# Reading a Binding Site on a SET Domain: A Minibinder, Mutant by Mutant

The target was a SET domain-containing protein from Granulosicoccus, and the sequence used may be one domain of it. SET domains are best known as protein lysine methyltransferases. Everything below, structures and outcomes alike, was computed; no binding was measured.

Target: MTAVKSKGDGPGKKKGRRSVESIMADYKDARPSDVSDKVFVATSAVHGKGLFAAKRLKAGTVLSRLHGMPTFDDGIYVLWITDEIGLELTNDLKYINHDKNPNAAYSDLDVTIVRDVKAGEELLHDYGW

Starting binder, a 63-residue minibinder: VPKRIRIPFNSSDSERRALVFLEIVLRLLESFLKSSPSAKQFKQFIDLLEIFIEILERELRRQ

Computed backbone of the complex, before any changes:
């Protein structure tokens, strides 16, 4: 259930690709991300902040390594490595929201794109709930 | 009971999983050393590190 606010069918042909700044202008509170130039942060139509593709991302792309610090404590940005040890995310990767039809996945310490993503689409991971 | 998000380890290769766990321990060590710790803090860190390593070793043995 991806809810990305965008105007119409805006992406014309490939030769008319929009700049990241132009794409971000369609989103509330958009800003560049500390993850990479491939993504940006903005208000998610689903809940809270979200992480969005700044350009087309192909399936199989490794977006980033998970940036985080080990912890024993629960937290809203904690991903669990074992039953007792979590990884508290320390950059904008923490803003990847949940969907049962995800376009991103975690594997070991990598975040990988698992299906093609259009510029402006929200990145979504299946939390496994 | 709060729901937790688990990171899947798709590799059955125990060497690869051990390298991931080593990276986690190294992150903990790096963060600690950057804090310019006192002697008391070193002892507390060693105790914490032993707990982390014991848990990670147990997890590796499960596979």
């Amino acid at each position: 259930m991806t809810a990305v606010k965008s105007k119409g069918d805006g992406p014309g042909k490939k030769k008319g690709r929009r700049s990241v700044e132009s794409i971000m202008a369609d989103y509330k509170d958009a800003r560049p991300s500390d993850v990479s130039d491939k993504v940006f942060v903005a208000t998610s139509a689903v809940h809270g902040k979200g992480l969005f593709a700044a350009k087309r991302l192909k399936a199989g792309t490794v977006l980033s390594r998970l940036h985080g610090m080990p912890t024993f404590d629960d937290g809203i940005y904690v991903l669990w490595i074992t039953d007792e040890i979590g990884l508290e995310l320390t950059n904008d990767l923490k803003y990847i929201n949940h969907d049962k039809n995800p376009n991103a996945a975690y594997s070991d310490l990598d975040v990988t794109i698992v299906r093609d993503v259009k510029a402006g689409e929200e990145l979504l991971h299946d939390y496994g709930w | 009971v709060p729901k937790r998000i688990r990171i899947p380890f798709n590799s059955s290769d125990s060497e690869r999983r051990a390298l991931v766990f080593l990276e986690i321990v190294l992150r903990l060590l790096e963060s600690f050393l950057k804090s310019s710790p006192s002697a008391k803090q070193f002892k507390q860190f060693i105790d914490l590190l032993e707990i982390f390593i014991e848990i990670l070793e147990r997890e590796l043995r499960r596979q």

The site posed a mixed chemical problem. Its strands and loops offered greasy and aromatic side chains, among them the target's Leu79, Trp80, Leu87, Tyr106 and Trp129. Scattered between these were charges: acidic Asp73, Asp74, Asp83 and Asp108, and basic Arg65. A binder had to cover the first group without stranding the second.

The starting binder met the site with three elements. An N-terminal loop, residues 3 to 9, ran along the target's Leu79 to Asp83 and reached Asp108. Helix 1 lay over Arg65 to Pro70 and Leu109. Helix 2 covered Phe72 and Ile85. Each mutant below was compared with the incumbent, the best design up to that point.

## 1. P8E

The mutation replaced Pro8 of the binder's loop with glutamate. Once P8E was in the sequence, affinity was predicted to be much lower. In the incumbent, Pro8 rested against the target's Tyr106, and its backbone hydrogen-bonded to the backbone of Asp108. With Glu8, the model found no convincing placement, so there were no new contacts to read. A likely reason is charge: glutamate put a negative group beside acidic Asp108. The incumbent was kept.

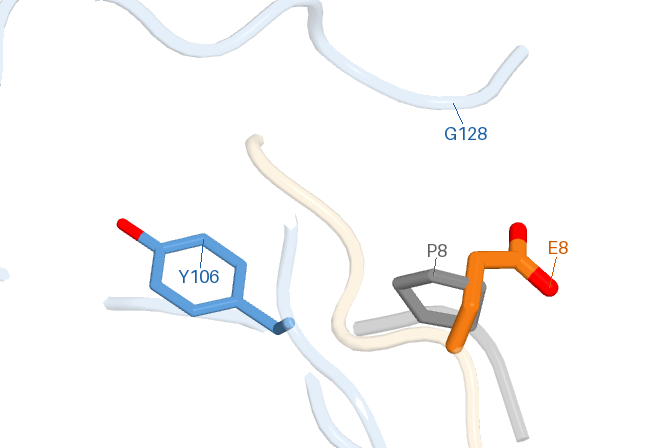
Close-up of P8E, with the old side chain in gray, the new one in orange, and the target's Tyr106 and Gly128 in blue. The close-ups each come from a single predicted structure, whose polar contacts are dashed; only those that persist from model to model count as bonds in the text.

## 2. R62H

This mutation changed Arg62, on the binder's helix 2, to histidine. R62H and the target: a computed verdict of unfavorable, by a plain margin. Arg62 had formed a salt bridge with the target's Asp83, while His62 made no lasting contact. Elsewhere, Arg6 lost its hydrogen bond to the backbone of Trp80, and Ser31 lost touch with Met69. Histidine is shorter than arginine and often uncharged, which probably made it a poor partner for Asp83. The starting design remained the incumbent.

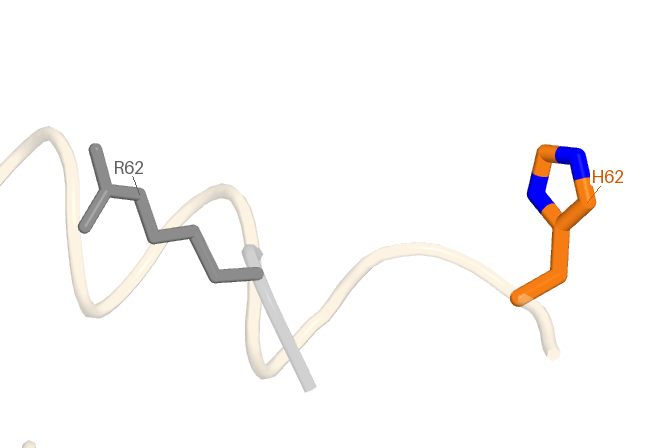
Close-up of R62H, with the old binder laid onto the new pose; no target residue is close enough to be drawn.

## 3. R27M and S31W

Two mutations on helix 1 came together: Arg27 to methionine and Ser31 to tryptophan. Due to R27M and S31W, the interaction was predicted to be reinforced, by a plain margin. Arg27 had hydrogen-bonded to the backbone of the target's Leu66 and Gly68 and touched Met69, but it also sat near Arg65, a like charge. Met27 gave up those hydrogen bonds and lay against His67, Pro70 and Leu87. Trp31 covered Met69, as Ser31 had, and the neighboring Glu30 gained a hydrogen bond to His67.

Removing the repulsion between two arginines may have helped, as may the larger greasy surface, but the two mutations were not separated. This mutant became the incumbent, carrying Met27 and Trp31 forward.

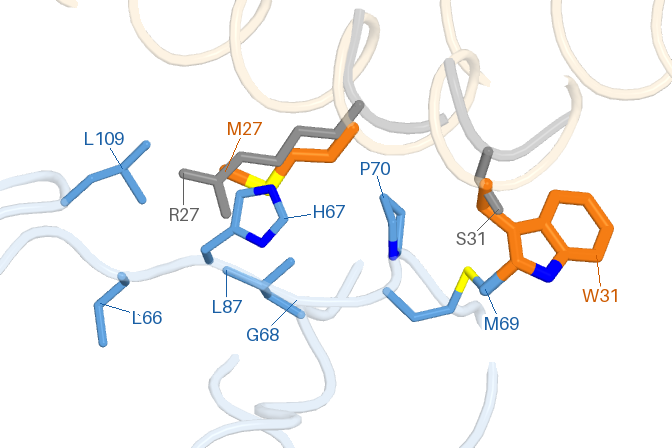
Close-up of R27M and S31W, with the target's Leu66, His67, Gly68, Met69, Pro70, Leu87 and Leu109.

## 4. R4L and E23Y

Here Arg4, in the loop, became leucine, and Glu23, on helix 1, became tyrosine. With R4L and E23Y introduced, what the model showed was much looser binding. Arg4 had held a salt bridge with the target's Asp74, a hydrogen bond to the backbone of Asp83, and a contact with Trp80; Leu4 kept only Trp80. Glu23 had paired with Arg65 and touched Leu109; Tyr23 still touched both, without the salt bridge. Ile7, Pro8 and Phe21 each lost a contact as well.

Two charge pairs vanished at once, which plausibly explains the drop, though not which mutation mattered more. The incumbent stood.

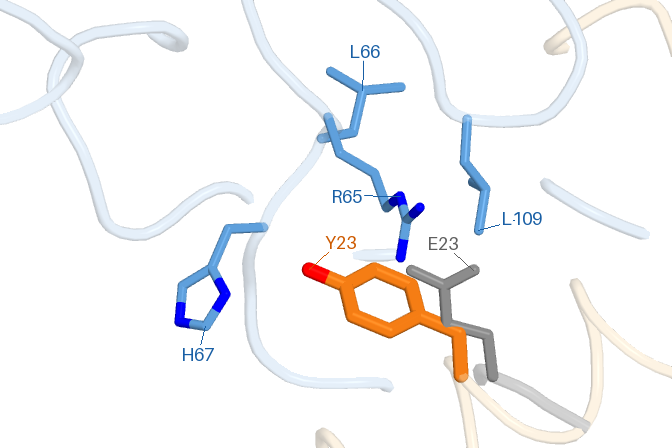
Close-up of E23Y, with the target's Arg65, Leu66, His67 and Leu109.

## 5. I7P

The mutation put proline in place of Ile7, in the middle of the binding loop. Once I7P was in the sequence, affinity was predicted to be much lower. Ile7 had nestled among the target's Leu66, Leu79, Ile81 and Asp108, and its backbone had hydrogen-bonded to that of Trp80. Pro7 gave no pose worth trusting. Proline's side chain is smaller than isoleucine's, so it probably filled this greasy spot less well. Ile7 stayed in the incumbent.

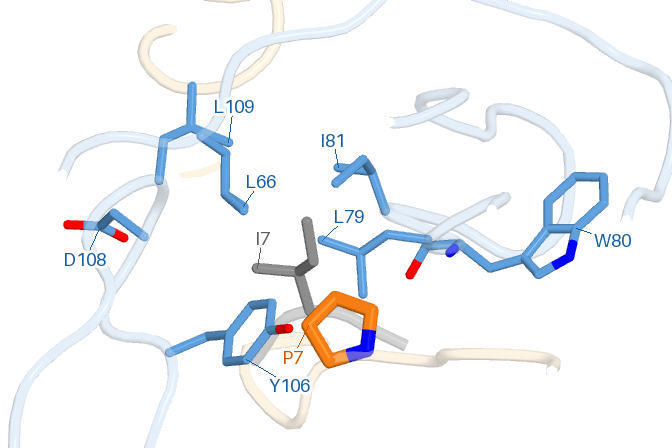
Close-up of I7P, with the target's Leu66, Leu79, Trp80, Ile81, Tyr106, Asp108 and Leu109.

## 6. I7F and E30L

Ile7 changed again, this time to phenylalanine, alongside Glu30 to leucine on helix 1. I7F and E30L against the target: strongly unfavorable, by prediction. The incumbent's Ile7 had the contacts just described, and Glu30 hydrogen-bonded to the target's His67. Neither replacement could be placed reliably. Phenylalanine is bulkier than isoleucine and may not have fitted, while leucine cannot make Glu30's hydrogen bond. The shares of the two mutations remain unknown, and neither was carried forward.

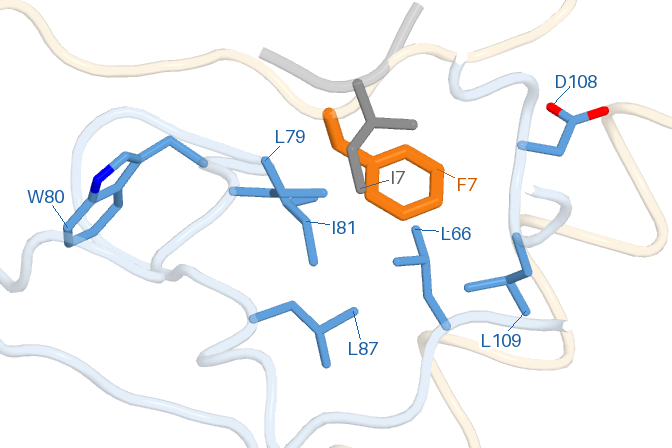
Close-up of I7F, with the target's Leu66, Leu79, Trp80, Ile81, Leu87, Asp108 and Leu109.

## 7. I5P

This mutation placed proline at position 5, two residues before Ile7 in the same loop. Due to I5P, the interaction was predicted to be reinforced, again plainly. Ile5 had touched the target's Leu79, Tyr127 and Trp129, with a backbone-to-backbone hydrogen bond to Trp80. Pro5 kept all of this except the contact with Trp129. Nearby, Ile7 picked up Leu87.

That gain is small, and the contacts do not fully explain the improvement. They do show that proline was tolerated here without losing the backbone pairing. The mutant became the incumbent, now with Pro5, Met27 and Trp31.

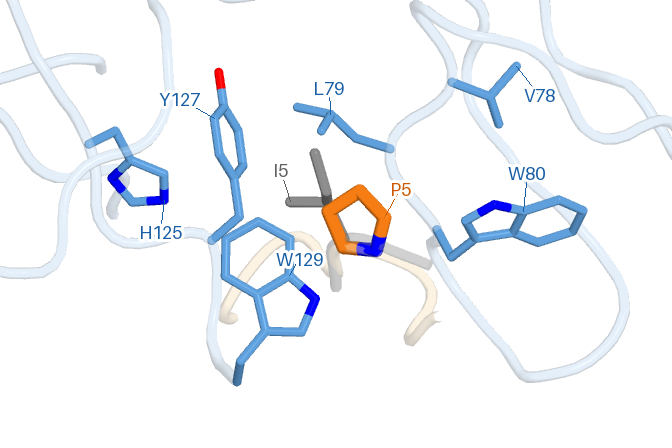
Close-up of I5P, with the target's Val78, Leu79, Trp80, His125, Tyr127 and Trp129.

## 8. P8E and I24L

P8E returned in the new incumbent, joined by Ile24 to leucine on helix 1. With P8E and I24L introduced, the model expected looser binding. Glu8 kept the backbone hydrogen bond with the target's Asp108 but lost Tyr106. Leu24 held on to Ile81 and Leu109 and added Leu87, while Ile7 lost its own contact with Leu87. Pro2 gained Trp129, and Arg4 gained a packing contact with Asp74.

So the result fell despite several new contacts. Glutamate's charge near Asp108 is again a reasonable suspect, but this pair could not settle the matter. The incumbent was unchanged.

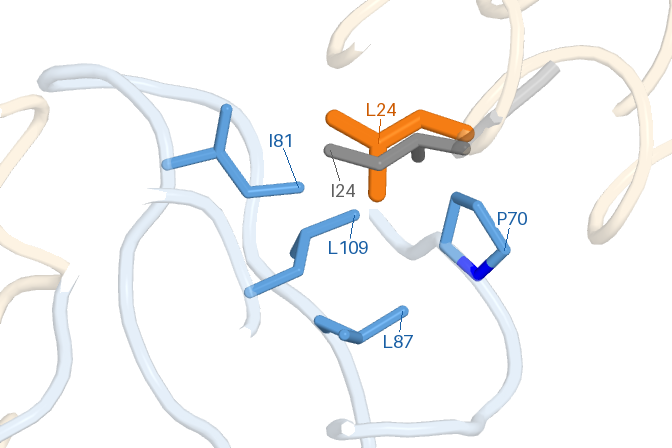
Close-up of I24L, with the target's Pro70, Ile81, Leu87 and Leu109.

## 9. R4G and I7V

Two loop mutations were combined: Arg4 to glycine and Ile7 to valine. Once R4G and I7V were in the sequence, affinity was predicted to be much lower. Gly4 only grazed the target's Asp74, Val78 and Trp80, and Arg4's salt bridge and hydrogen bond were gone. Val7 kept Leu79 and the backbone pairing with Trp80, gained Ile81 and Tyr106, and lost Leu66, Leu87 and Asp108. Arg6 and Ile24 gained contacts; Phe21, Asp47 and Leu48 lost some.

Glycine has no side chain with which to answer Asp74, a probable part of the loss. Valine's part was not isolated. Both mutations were dropped.

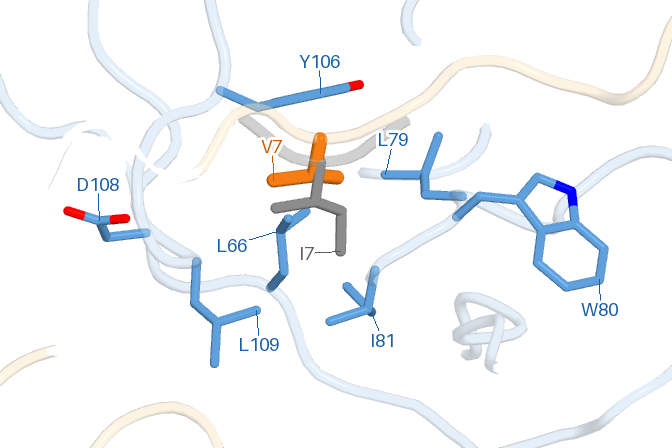
Close-up of I7V, with the target's Leu66, Leu79, Trp80, Ile81, Tyr106, Asp108 and Leu109.

## 10. P8E

Now P8E stood alone in the current incumbent. P8E and the target: unfavorable once more, as computed, by a plain margin. Glu8 again kept its backbone hydrogen bond to Asp108 and lost the target's Tyr106. Arg4 gained Ile76 and Pro5 gained His125, without rescuing the prediction. The mutation was therefore unfavorable without I24L, consistent with an acidic side chain being unwelcome near Asp108. Pro8 was retained.

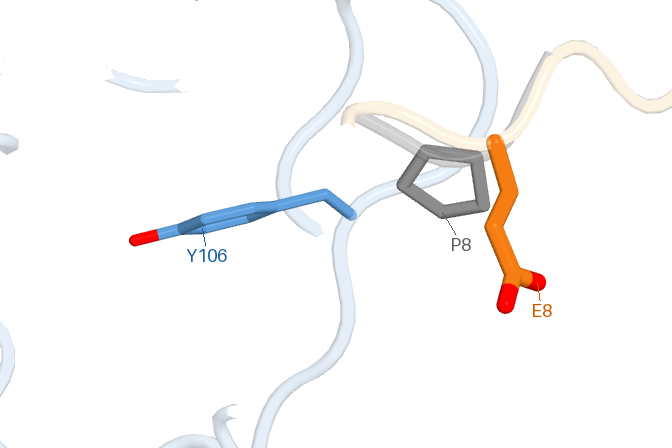
Close-up of P8E, with the target's Tyr106.

## 11. Q44L

This mutation turned Gln44, on helix 2, into leucine. Due to Q44L, the interaction was predicted to be badly undermined. Gln44 had made only light contact with the target's Phe72 and Asp73, and Leu44 yielded no dependable pose. Leucine cannot offer the polar group that glutamine presents near charged Asp73, which may have counted against it. So light a contact hardly accounts for so large a loss, however. The incumbent held.

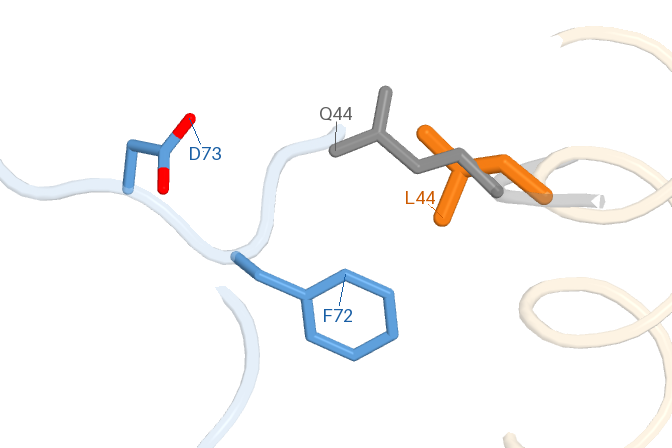
Close-up of Q44L, with the variant laid onto the earlier design's pose and the target's Phe72 and Asp73.

## 12. K40E

The mutation reversed a charge on helix 2, from Lys40 to glutamate. With K40E introduced, what the model showed was much looser binding. Neither Lys40 nor Glu40 held a steady contact with the target. Changes appeared elsewhere: Arg6 hydrogen-bonded to the backbone of Trp80, Phe9 reached Asp108 and Ile24 reached Pro70, while Ile7 lost Leu87, Asp47 lost Phe72 and Leu48 lost Thr71. These shifts do not clearly explain so large a drop. Lys40 stayed.

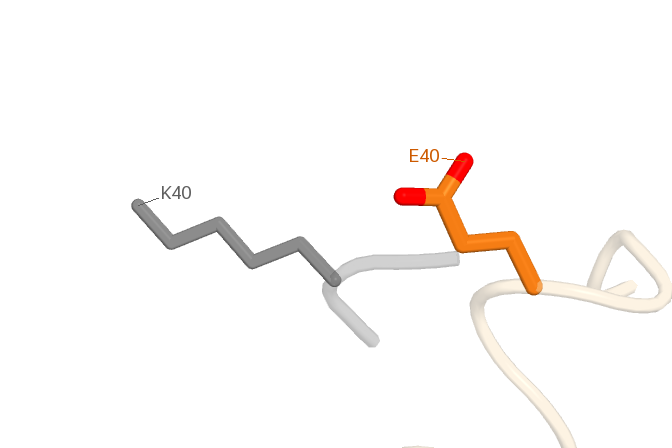
Close-up of K40E, with the old binder laid onto the new pose; no target residue is close enough to be drawn.

## 13. K34E and D47R

Two charge reversals came together: Lys34 to glutamate on helix 1 and Asp47 to arginine on helix 2. Once K34E and D47R were in the sequence, affinity was predicted to be about unchanged. Position 34 touched nothing on the target before or after. Arg47 kept Asp47's contact with Phe72 and added a salt bridge with the target's Glu84, and Pro2 gained Trp129. The new charge pair brought no net predicted benefit, a reminder that an extra contact is not automatically a gain. The incumbent was not replaced.

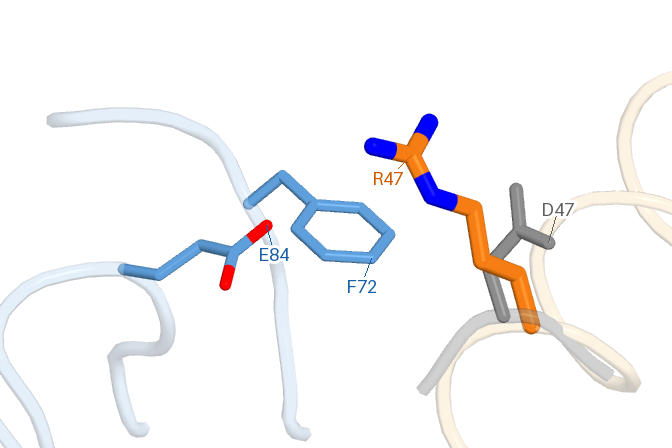
Close-up of D47R, with the target's Phe72 and Glu84.

## 14. L28Y and F52L

Leu28 on helix 1 became tyrosine, and Phe52 on helix 2 became leucine. L28Y and F52L against the target: strongly unfavorable, by prediction. Tyr28 still touched the target's Pro70, as Leu28 had. Phe52 had covered Pro70 and Ile85, whereas Leu52 held neither. Met27 also lost Gly68, and Leu48 lost Thr71. Leucine is smaller than phenylalanine, which may be why that cover disappeared, but the pair was never split. Both original residues were kept.

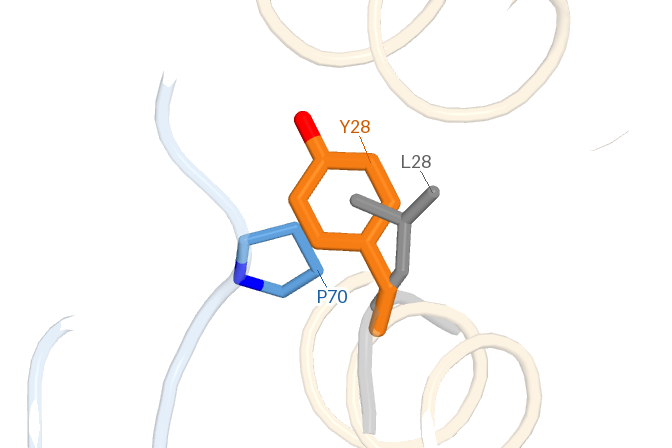
Close-up of L28Y, with the target's Pro70.

## 15. I7T and L28F

Ile7 became threonine while Leu28 became phenylalanine. Due to I7T and L28F, the interaction was predicted to be severely undermined. The incumbent's Ile7 lay against the target's Leu66, Leu79, Leu87 and Asp108, and Leu28 against Pro70. The mutant gave no credible pose for either replacement. Threonine is more polar than isoleucine, so it probably suited the leucines less, although Phe28 may have contributed. The incumbent stayed.

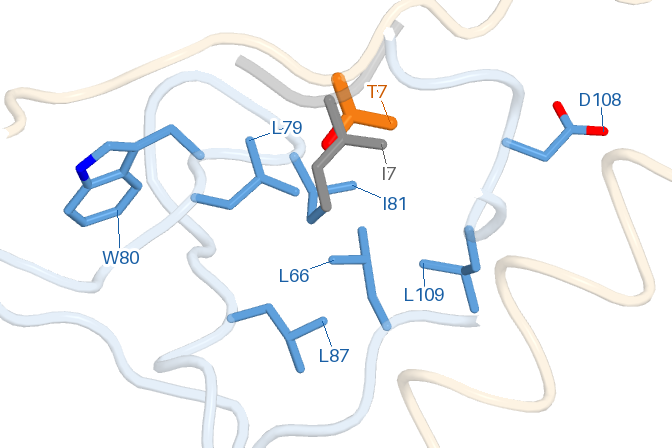
Close-up of I7T, with the target's Leu66, Leu79, Trp80, Ile81, Leu87, Asp108 and Leu109.

## 16. R16S

The mutation shortened Arg16, on helix 1, to serine. With R16S introduced, what the model showed was steady binding, about level with the incumbent. In the starting design Arg16 had formed a salt bridge with the target's Asp108, but in the incumbent it no longer held any steady contact, and neither did Ser16. Pro2 gained Trp129. With no contact to lose at position 16, a neutral result is unsurprising. Arg16 remained.

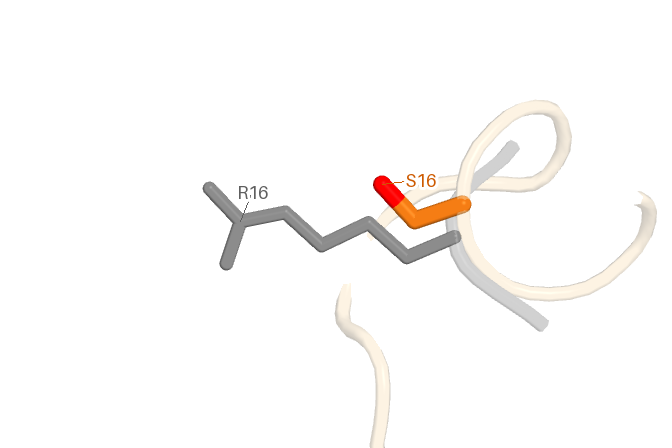
Close-up of R16S; no target residue is close enough to be drawn.

## 17. Q44V

Gln44 changed again, now to valine. Once Q44V was in the sequence, affinity was predicted to be much lower. Unlike Gln44, which only brushed Phe72 and Asp73, Val44 settled against the target's Pro70 and Phe72. More greasy contact thus came with a worse prediction. Like leucine, valine lacks glutamine's polar group, one possible reason that fits both mutants. Gln44 was kept.

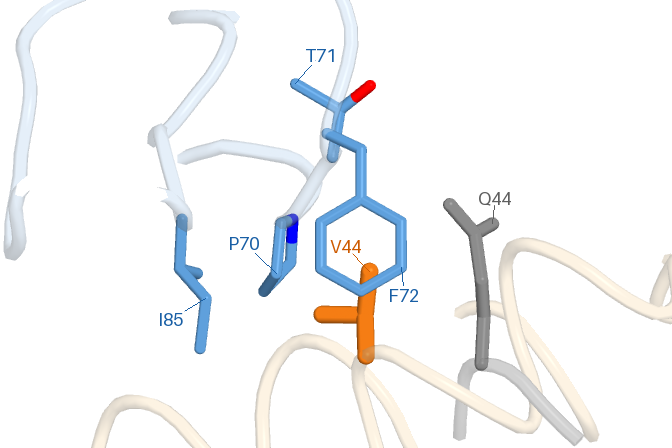
Close-up of Q44V, with the old binder laid onto the new pose and the target's Pro70, Thr71, Phe72 and Ile85.

## 18. V20K and L28V

On helix 1, Val20 became lysine and Leu28 became valine. V20K and L28V against the target: strongly unfavorable, as computed. Val20 had touched the target's Asp108 and Leu109, and Leu28 had touched Pro70. Neither new side chain was placed with any certainty. Lysine could in principle attract Asp108, but its charge suits greasy Leu109 poorly, a possible cause. Leu28's smaller replacement may also have mattered. The incumbent was retained.

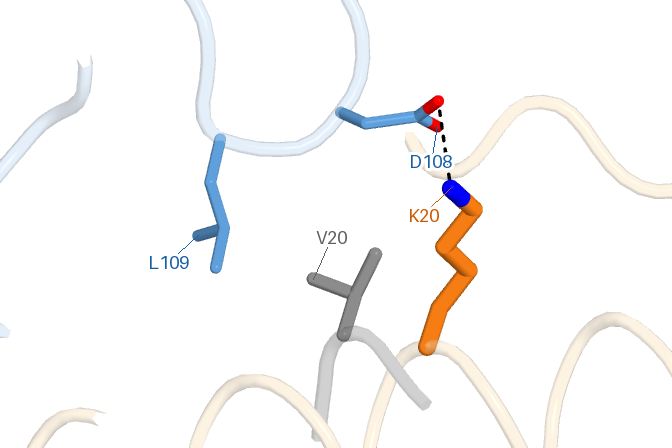
Close-up of V20K, with the target's Asp108 and Leu109.

## The best design

The best design overall was the incumbent set by I5P, which also carried R27M and S31W. It was predicted to bind far better than the starting binder, and its modelled interface was well defined.

Final binder: VPKRPRIPFNSSDSERRALVFLEIVLMLLEWFLKSSPSAKQFKQFIDLLEIFIEILERELRRQ

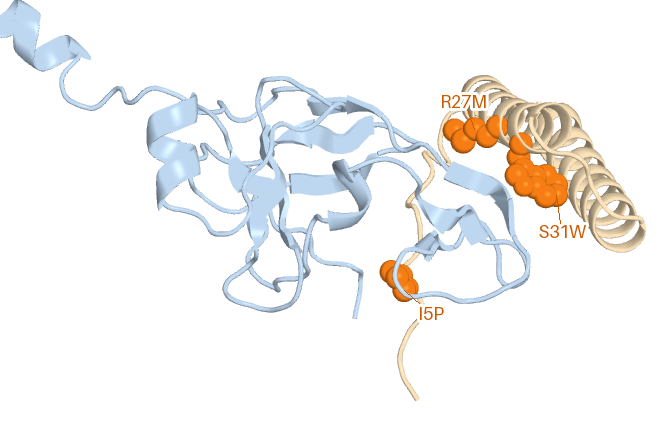
The whole final complex, with the target in pale blue, the binder in pale orange, and the side chains that differ from the start as orange spheres.

## What this target wants from a binder

The predictions favor a loop that pairs with the target's backbone at Trp80 and Asp108 while filling the greasy surface between them. Position 7 is its center, and isoleucine is the side chain to keep. Proline alone was much worse there; phenylalanine, valine and threonine also fared badly, though each came with a second mutation. Position 8 favors proline over glutamate, which lost ground both times it was tried alone. Position 5 favors proline over isoleucine.

Charges should answer the target's own. Arg4 faces Asp74 and Glu23 faces Arg65; losing both together was costly, as was losing Arg4 alongside I7V. Arg62 was favored over histidine in the starting design, although its salt bridge is not among the final contacts.

On helix 1, methionine at 27 and tryptophan at 31 were favored as a pair over arginine and serine. Val20 and Leu28, and Phe52 on helix 2, look worth keeping, but they were changed only in combinations. Gln44 is better left polar, since leucine and valine both failed in prediction. Lys40 should not become glutamate, for reasons the contacts do not reveal.

Position 16 tolerated serine, and K34E with D47R was neutral as a pair. What to avoid, then, is acid beside Asp108, a altered side chain at Ile7, and the assumption that more contacts mean a better binder.